Biochemist: Our target is a calcineurin-like phosphoesterase from Bacillales, possibly one domain of a longer protein: MRLILMGDLHYHDIEELIPGLAAARTAFYHTLLGRFMNTVGDWHISLGDLTNVGSPSELQGVYELLQHEKQGRRFIHVLGNHDLYLLPREQVLEMTGQKRYHAIDTDEAMLVFLDTARELDITDWSGWVDEEQLRWLEACVERSGSKPLLVFGHHPVYRTTSRSEMHNESIHPSIDMWRILSRKKQGIGVYFNGHTHVNSIVSQSNWTFVQLAACLDHPEFRIVEVEGEHIRISTVDVADEGMMDHADLMHKYMPFFDPNPDGRGQNADRHHVISLWTSAAVQPL
The starting binder is an 89-residue minibinder: SRREELLDRAREIAENTDDEEAIDILEDFIDDIEDEEFDPDSPRETPLNFEDIDGDNYHLLLDRKKRYFTLLDLNGAKLYELVLPDDIR
Where does it sit?

Structural biologist: Across two neighbouring patches. One is the target's loop from D13 to I18, acidic with some greasy residues. The other is largely hydrophobic: Y85, L86, I122, and the stretch from Y253 to D258. The binder mostly uses its strands. Every structure and outcome we discuss comes from a prediction model; no experiment has tested any of it.

Biochemist: First round: H59Q with L82N. H59, on strand 2, lies against the target's L86; L82, on strand 4, only grazes E16. Could you give me your best estimate of whether the pair strengthens, weakens or preserves binding to the target?

Structural biologist: Weakens, by this estimate, and by a lot. The model no longer settles on a placement, so there are no new contacts to read. Both mutations put a polar amide where there was a ring or a greasy chain, which may cost hydrophobic contact or binder stability. The start remains the incumbent.

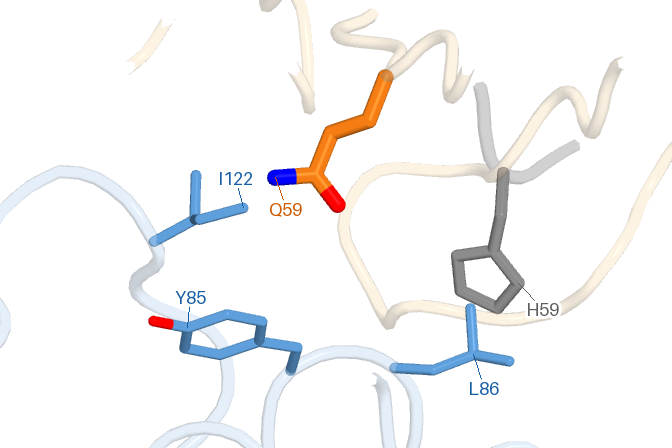
H59Q laid onto the earlier design's pose, with the old side chain gray, the new one orange, and the target's Y85, L86 and I122 blue. The close-ups each come from a single predicted structure, whose polar contacts are dashed; the discussion ignores those that don't recur across predictions.

Biochemist: Next, P47L with V83I. P47, on strand 1, touches the target's I122; V83, on strand 4, touches E16 and I18. Answer with up, down, or flat: how does the double variant affect binding?

Structural biologist: Up, in the prediction. L47 now reaches Y85 and L86 as well as I122, and I83 adds Y253 to its old partners. K78 loses its packing against E15. Larger greasy side chains probably cover more of a greasy surface, though the two gains can't be separated. Both mutations carry forward.

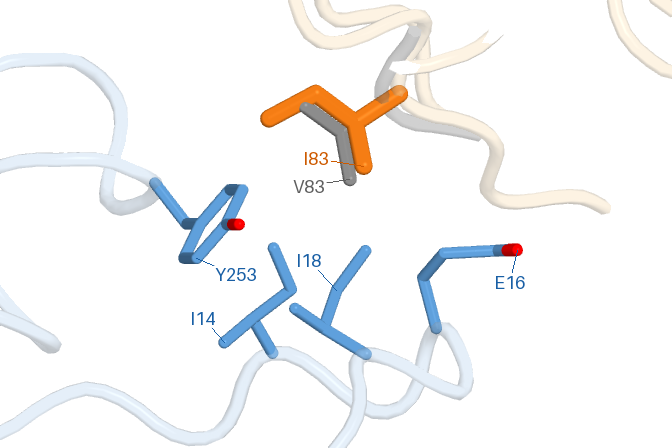
V83I in close-up, with the target's I14, E16, I18 and Y253.

Biochemist: Now L61P with Y68V. L61, on strand 2, rests on the target's V53 and F256; Y68, on strand 3, covers P255 and F256. Does this pair compromise binding relative to the incumbent?

Structural biologist: Yes, it compromises it severely, as modelled. Again no reliable placement emerges. Proline fits poorly inside a strand, so L61P may disturb the fold, but Y68V also removes an aromatic ring, and the round can't divide the blame. The incumbent stays.

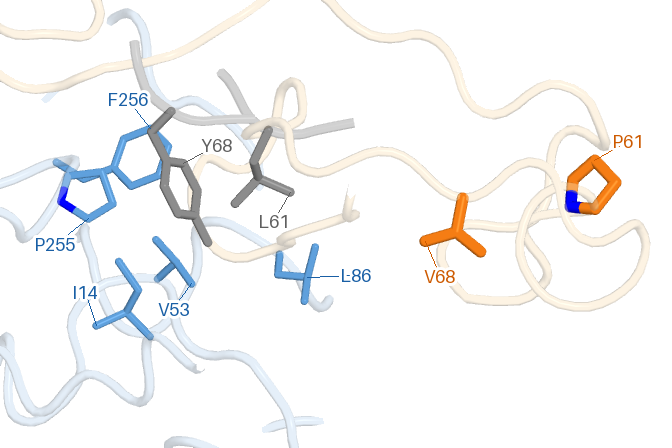
L61P and Y68V laid onto the earlier design's pose, with the target's I14, V53, L86, P255 and F256.

Biochemist: Same strand, different chemistry: L61F with D63W. L61 still touches V53 and F256. D63 lies against P255 and F256, and its side chain hydrogen-bonds to the backbone of F256. Report the expected binding outcome relative to the incumbent.

Structural biologist: Likely impaired relative to the reference, and heavily. The placement is lost once more. Tryptophan has no carboxylate to replace D63's, and both new side chains are bulkier, so crowding is possible too. Neither mutation is kept.

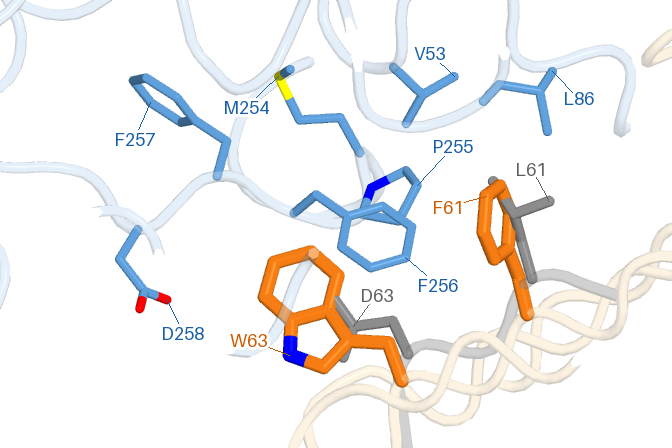
L61F and D63W in close-up, with the target's V53, L86, M254, P255, F256, F257 and D258.

Biochemist: Then E45F with H59R. E45, on strand 1, leans on the target's I122 and F256, and H59 on L86. Could you give me your best estimate: stronger, weaker or preserved?

Structural biologist: Strengthens, by this estimate. F45 keeps both of its partners, and R59 stays on L86 while adding a hydrogen bond to that residue's backbone. L72 also gains contact with L86, while L47 lets go of Y85. An aromatic ring probably suits I122 and F256 better than a carboxylate does, but H59R may share the credit. Both mutations join the incumbent.

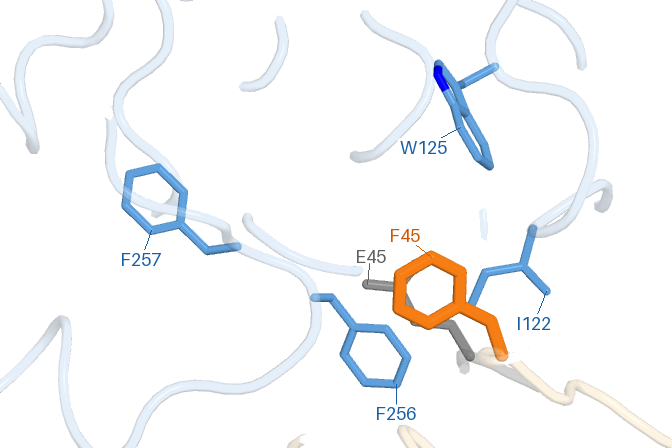
E45F in close-up, with the target's I122, W125, F256 and F257.

Biochemist: Y68F with E81N next. Y68 still covers P255 and F256. E81, on strand 4, touches I14 and E15 and hydrogen-bonds to the backbone of E15, despite having the same charge as that residue. Up, down, or flat?

Structural biologist: Down, by prediction. F68 keeps both its partners, whereas N81 only skims E15 and loses the hydrogen bond. K66 picks up one to the backbone of M254, evidently without rescuing the design. The lost contacts are at 81, but that doesn't prove E81N is the cause. The incumbent stands.

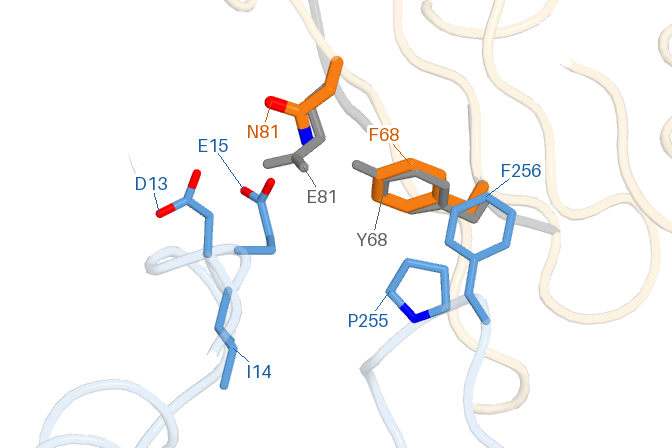
Y68F and E81N in close-up, with the target's D13, I14, E15, P255 and F256.

Biochemist: Two loop positions: R44H with G76I. R44 forms a salt bridge with the target's D258; G76 just brushes S55 and P56. Does the pair compromise binding relative to the incumbent?

Structural biologist: Yes, it compromises it badly in the model. The whole pose shifts, and neither new residue holds a steady contact. L47 leaves L86, and K78 loses both its salt bridge and its hydrogen bond to D13. Histidine is shorter and often uncharged, a plausible reason for losing D258, but G76I could equally have moved the pose. Neither is adopted.

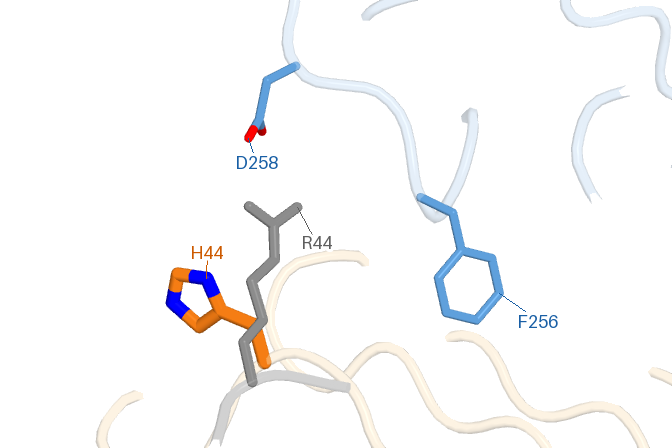
R44H in close-up, with the target's F256 and D258.

Biochemist: K78V with E81S, then. K78, in a loop, has that salt bridge to D13 plus a hydrogen bond to its backbone, and E81 has its I14 and E15 contacts. What is the expected outcome relative to the incumbent?

Structural biologist: Likely impaired relative to the reference. V78 finds no lasting partner, and S81 merely grazes E16. Valine has no charge to offer D13, which may be the main loss, though E81S changed too. The incumbent is unchanged.

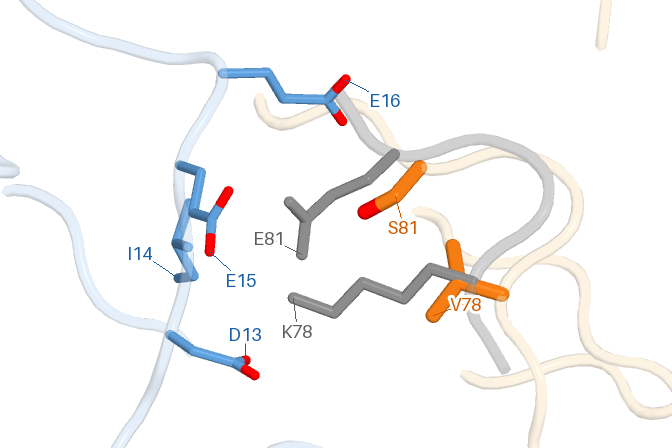
K78V and E81S in close-up, with the target's D13, I14, E15 and E16.

Biochemist: Suppose E81S comes with T46V instead. T46, on strand 1, has only a marginal touch on I122. Stronger, weaker or preserved?

Structural biologist: Preserves it, by this estimate. V46 touches I122 as lightly as before. S81 gives up the hydrogen bond and most of its contact, and K78 loses its hydrogen bond to D13's backbone. K66 trades packing on P255 for a hydrogen bond to M254's backbone. So E81's contacts look dispensable here, which shifts suspicion for the previous round towards K78V, unless T46V compensates. With no gain, the incumbent stays.

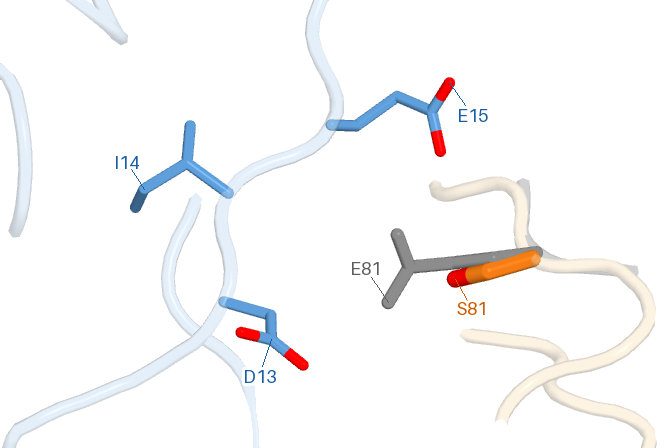
E81S in close-up, with the target's D13, I14 and E15.

Biochemist: R44D with D87E. R44 pairs with D258, and D87, in a loop near the binder's end, forms a salt bridge with the target's K252. Up, down, or flat?

Structural biologist: Down, as predicted. Neither new side chain keeps a steady contact. R44D sets a negative charge near the negative D258, so repulsion is likely. E87 keeps the right charge yet loses K252, so charge alone may not be enough there. Both are dropped.

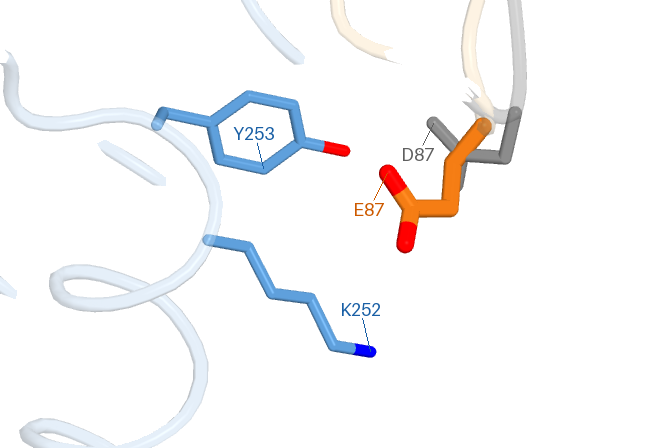
D87E in close-up, with the target's K252 and Y253.

Biochemist: R2E with L62E. In the incumbent, R2, on helix 1, only skims L17 and I18, and L62, on strand 2, only skims F256. Does this compromise binding?

Structural biologist: Yes, it compromises it, and by a large predicted margin. E2 loses its slight contact, E62 keeps its own, and L47 comes off L86. K66 again gains the M254 backbone. Adding two negative charges near an acidic loop may hurt, but the contacts don't account for so large a drop. The incumbent holds.

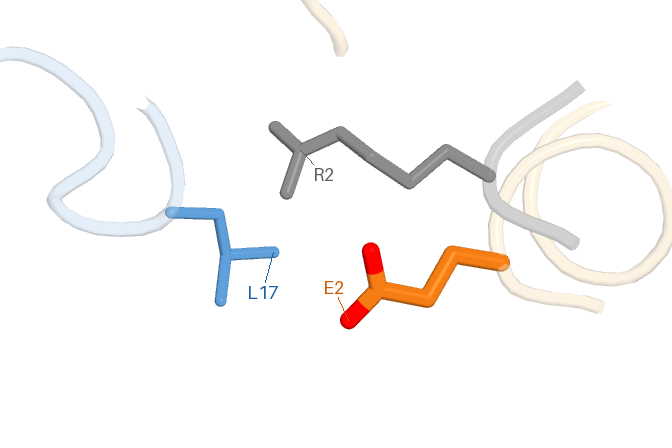
R2E, with the old binder laid onto the new pose and the target's L17.

Biochemist: R59I with D63E. R59 holds L86 by packing and a backbone hydrogen bond; D63 has its P255 and F256 contacts. Report the expected outcome.

Structural biologist: Likely impaired relative to the reference. E63 reproduces everything D63 did, while I59 only grazes L86 and can't replace the hydrogen bond. That points to R59I, without isolating it. Neither goes forward.

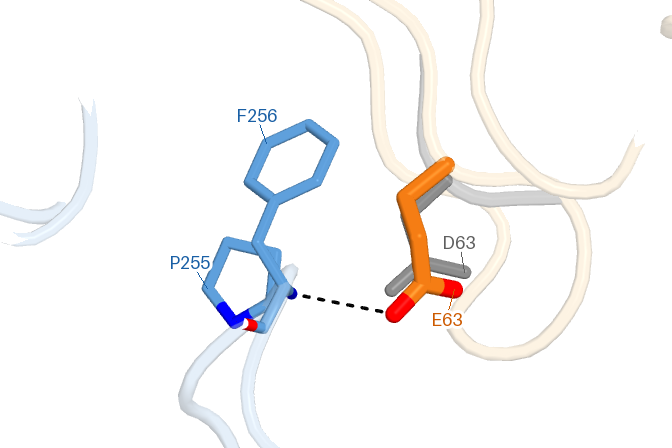
D63E in close-up, with the target's P255 and F256.

Biochemist: On strand 1, F45I with L47Y. F45 covers I122 and F256; L47 covers L86 and I122. Your best estimate?

Structural biologist: Weakens, by this estimate. Surprisingly, both new residues keep the same partners; only R59 loses its packing on L86. Isoleucine lacks F45's flat ring, which may matter, but the contacts explain little. F45 and L47 remain.

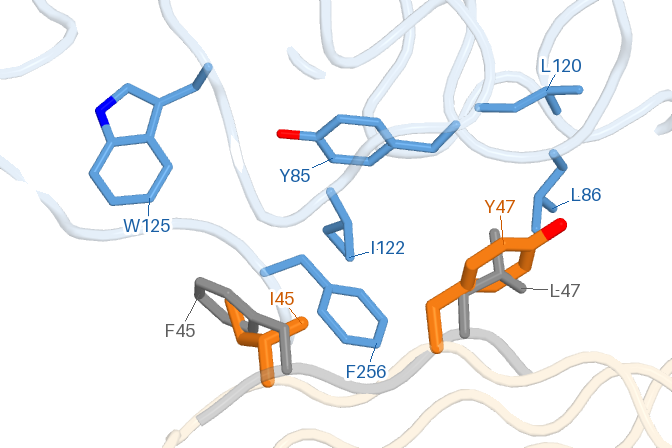
F45I and L47Y in close-up, with the target's Y85, L86, L120, I122, W125 and F256.

Biochemist: R44N with R59F, replacing both arginines that hold D258 and L86. Up, down, or flat?

Structural biologist: Down, and steeply, in the prediction. N44 has no steady partner. F59 still packs against L86 but loses the hydrogen bond. L47 regains Y85 and I83 regains E16, while K66 leaves P255. Losing two positive charges, one of them paired with D258, is a likely factor. Both arginines stay.

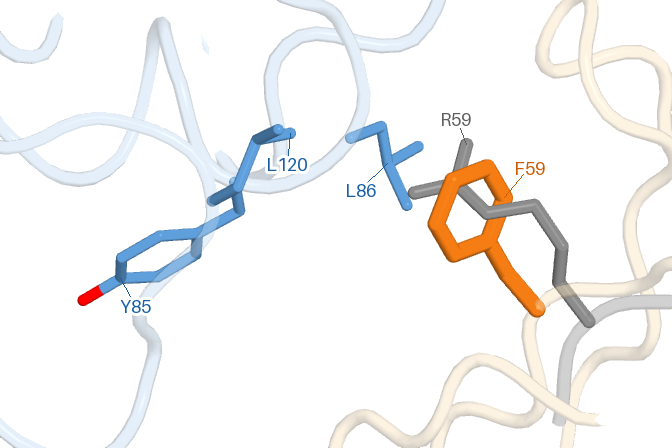
R59F in close-up, with the target's Y85, L86 and L120.

Biochemist: L61Y with E81Q. L61 now touches just F256, and E81 is as before. Does it compromise binding?

Structural biologist: Yes, it compromises it strongly, as modelled. Yet Y61 touches both L86 and F256, and Q81 keeps its hydrogen bond and its contact with E15, losing only I14. K66 leaves P255 but gains hydrogen bonds to the backbones of M254 and F257. The contacts don't explain the drop; tyrosine's extra bulk is one possibility. The incumbent stays.

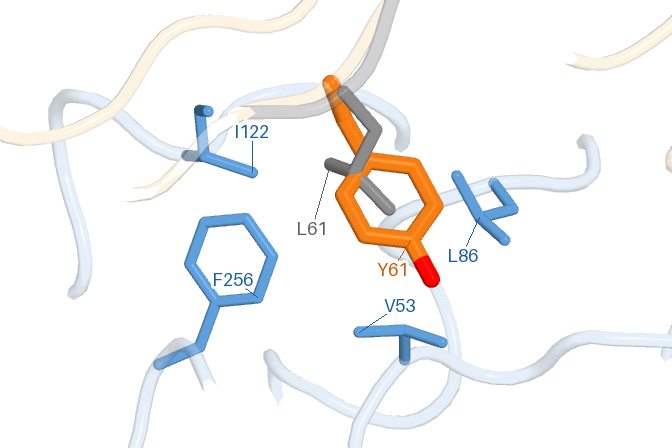
L61Y in close-up, with the target's V53, L86, I122 and F256.

Biochemist: And F45P with Y68L, both of which sit against F256?

Structural biologist: Likely impaired relative to the reference, by a wide predicted margin. P45 loses I122 and L68 loses F256. R44 drops D258, D63 comes off F256, and K66 swaps P255 for the backbones of M254 and F257. Removing two aromatic rings from this greasy patch probably hurts, though proline in a strand may too. Neither is kept.

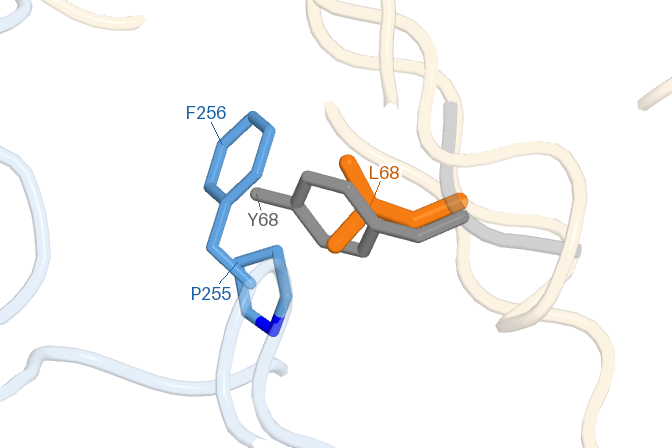
Y68L in close-up, with the target's P255 and F256.

Biochemist: So which design comes out best?

Structural biologist: The one carrying P47L, V83I, E45F and H59R, predicted to be far better than the start: SRREELLDRAREIAENTDDEEAIDILEDFIDDIEDEEFDPDSPRFTLLNFEDIDGDNYRLLLDRKKRYFTLLDLNGAKLYELILPDDIR

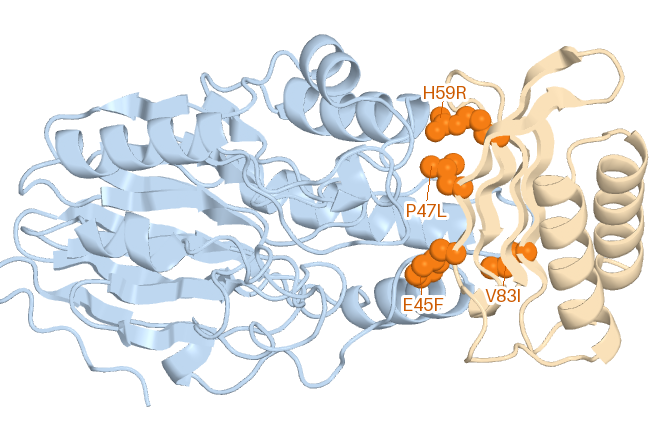
The whole final complex, target pale blue and binder pale orange, with the side chains that differ from the start as orange spheres.

Biochemist: What does this target want from a binder?

Structural biologist: The predictions favor a greasy centre with charges around it. Against I122, L86 and F256, they favor phenylalanine at 45 and leucine at 47. Leucine at 61 looks hard to replace: proline, phenylalanine and tyrosine all came with large drops, though always beside a second mutation. At 68, keep an aromatic ring over P255 and F256; tyrosine is the safest choice. Isoleucine at 83 came in with a gain and reaches Y253.

Around that centre, keep arginine at 44 for D258, lysine at 78 for D13, and aspartate at 87 for K252. Arginine at 59 suits L86 because it combines packing with a hydrogen bond. At 63, an acid suits F256's backbone; glutamate keeps the contacts, but aspartate is the tested choice. Position 81 seems more forgiving, since serine there was tolerated once.

Avoid proline in the strands, lost positive charge facing D258 or D13, and new negative charge near the acidic loop. And don't be won over by extra hydrogen bonds from K66: they appeared in several variants, none predicted to beat the incumbent.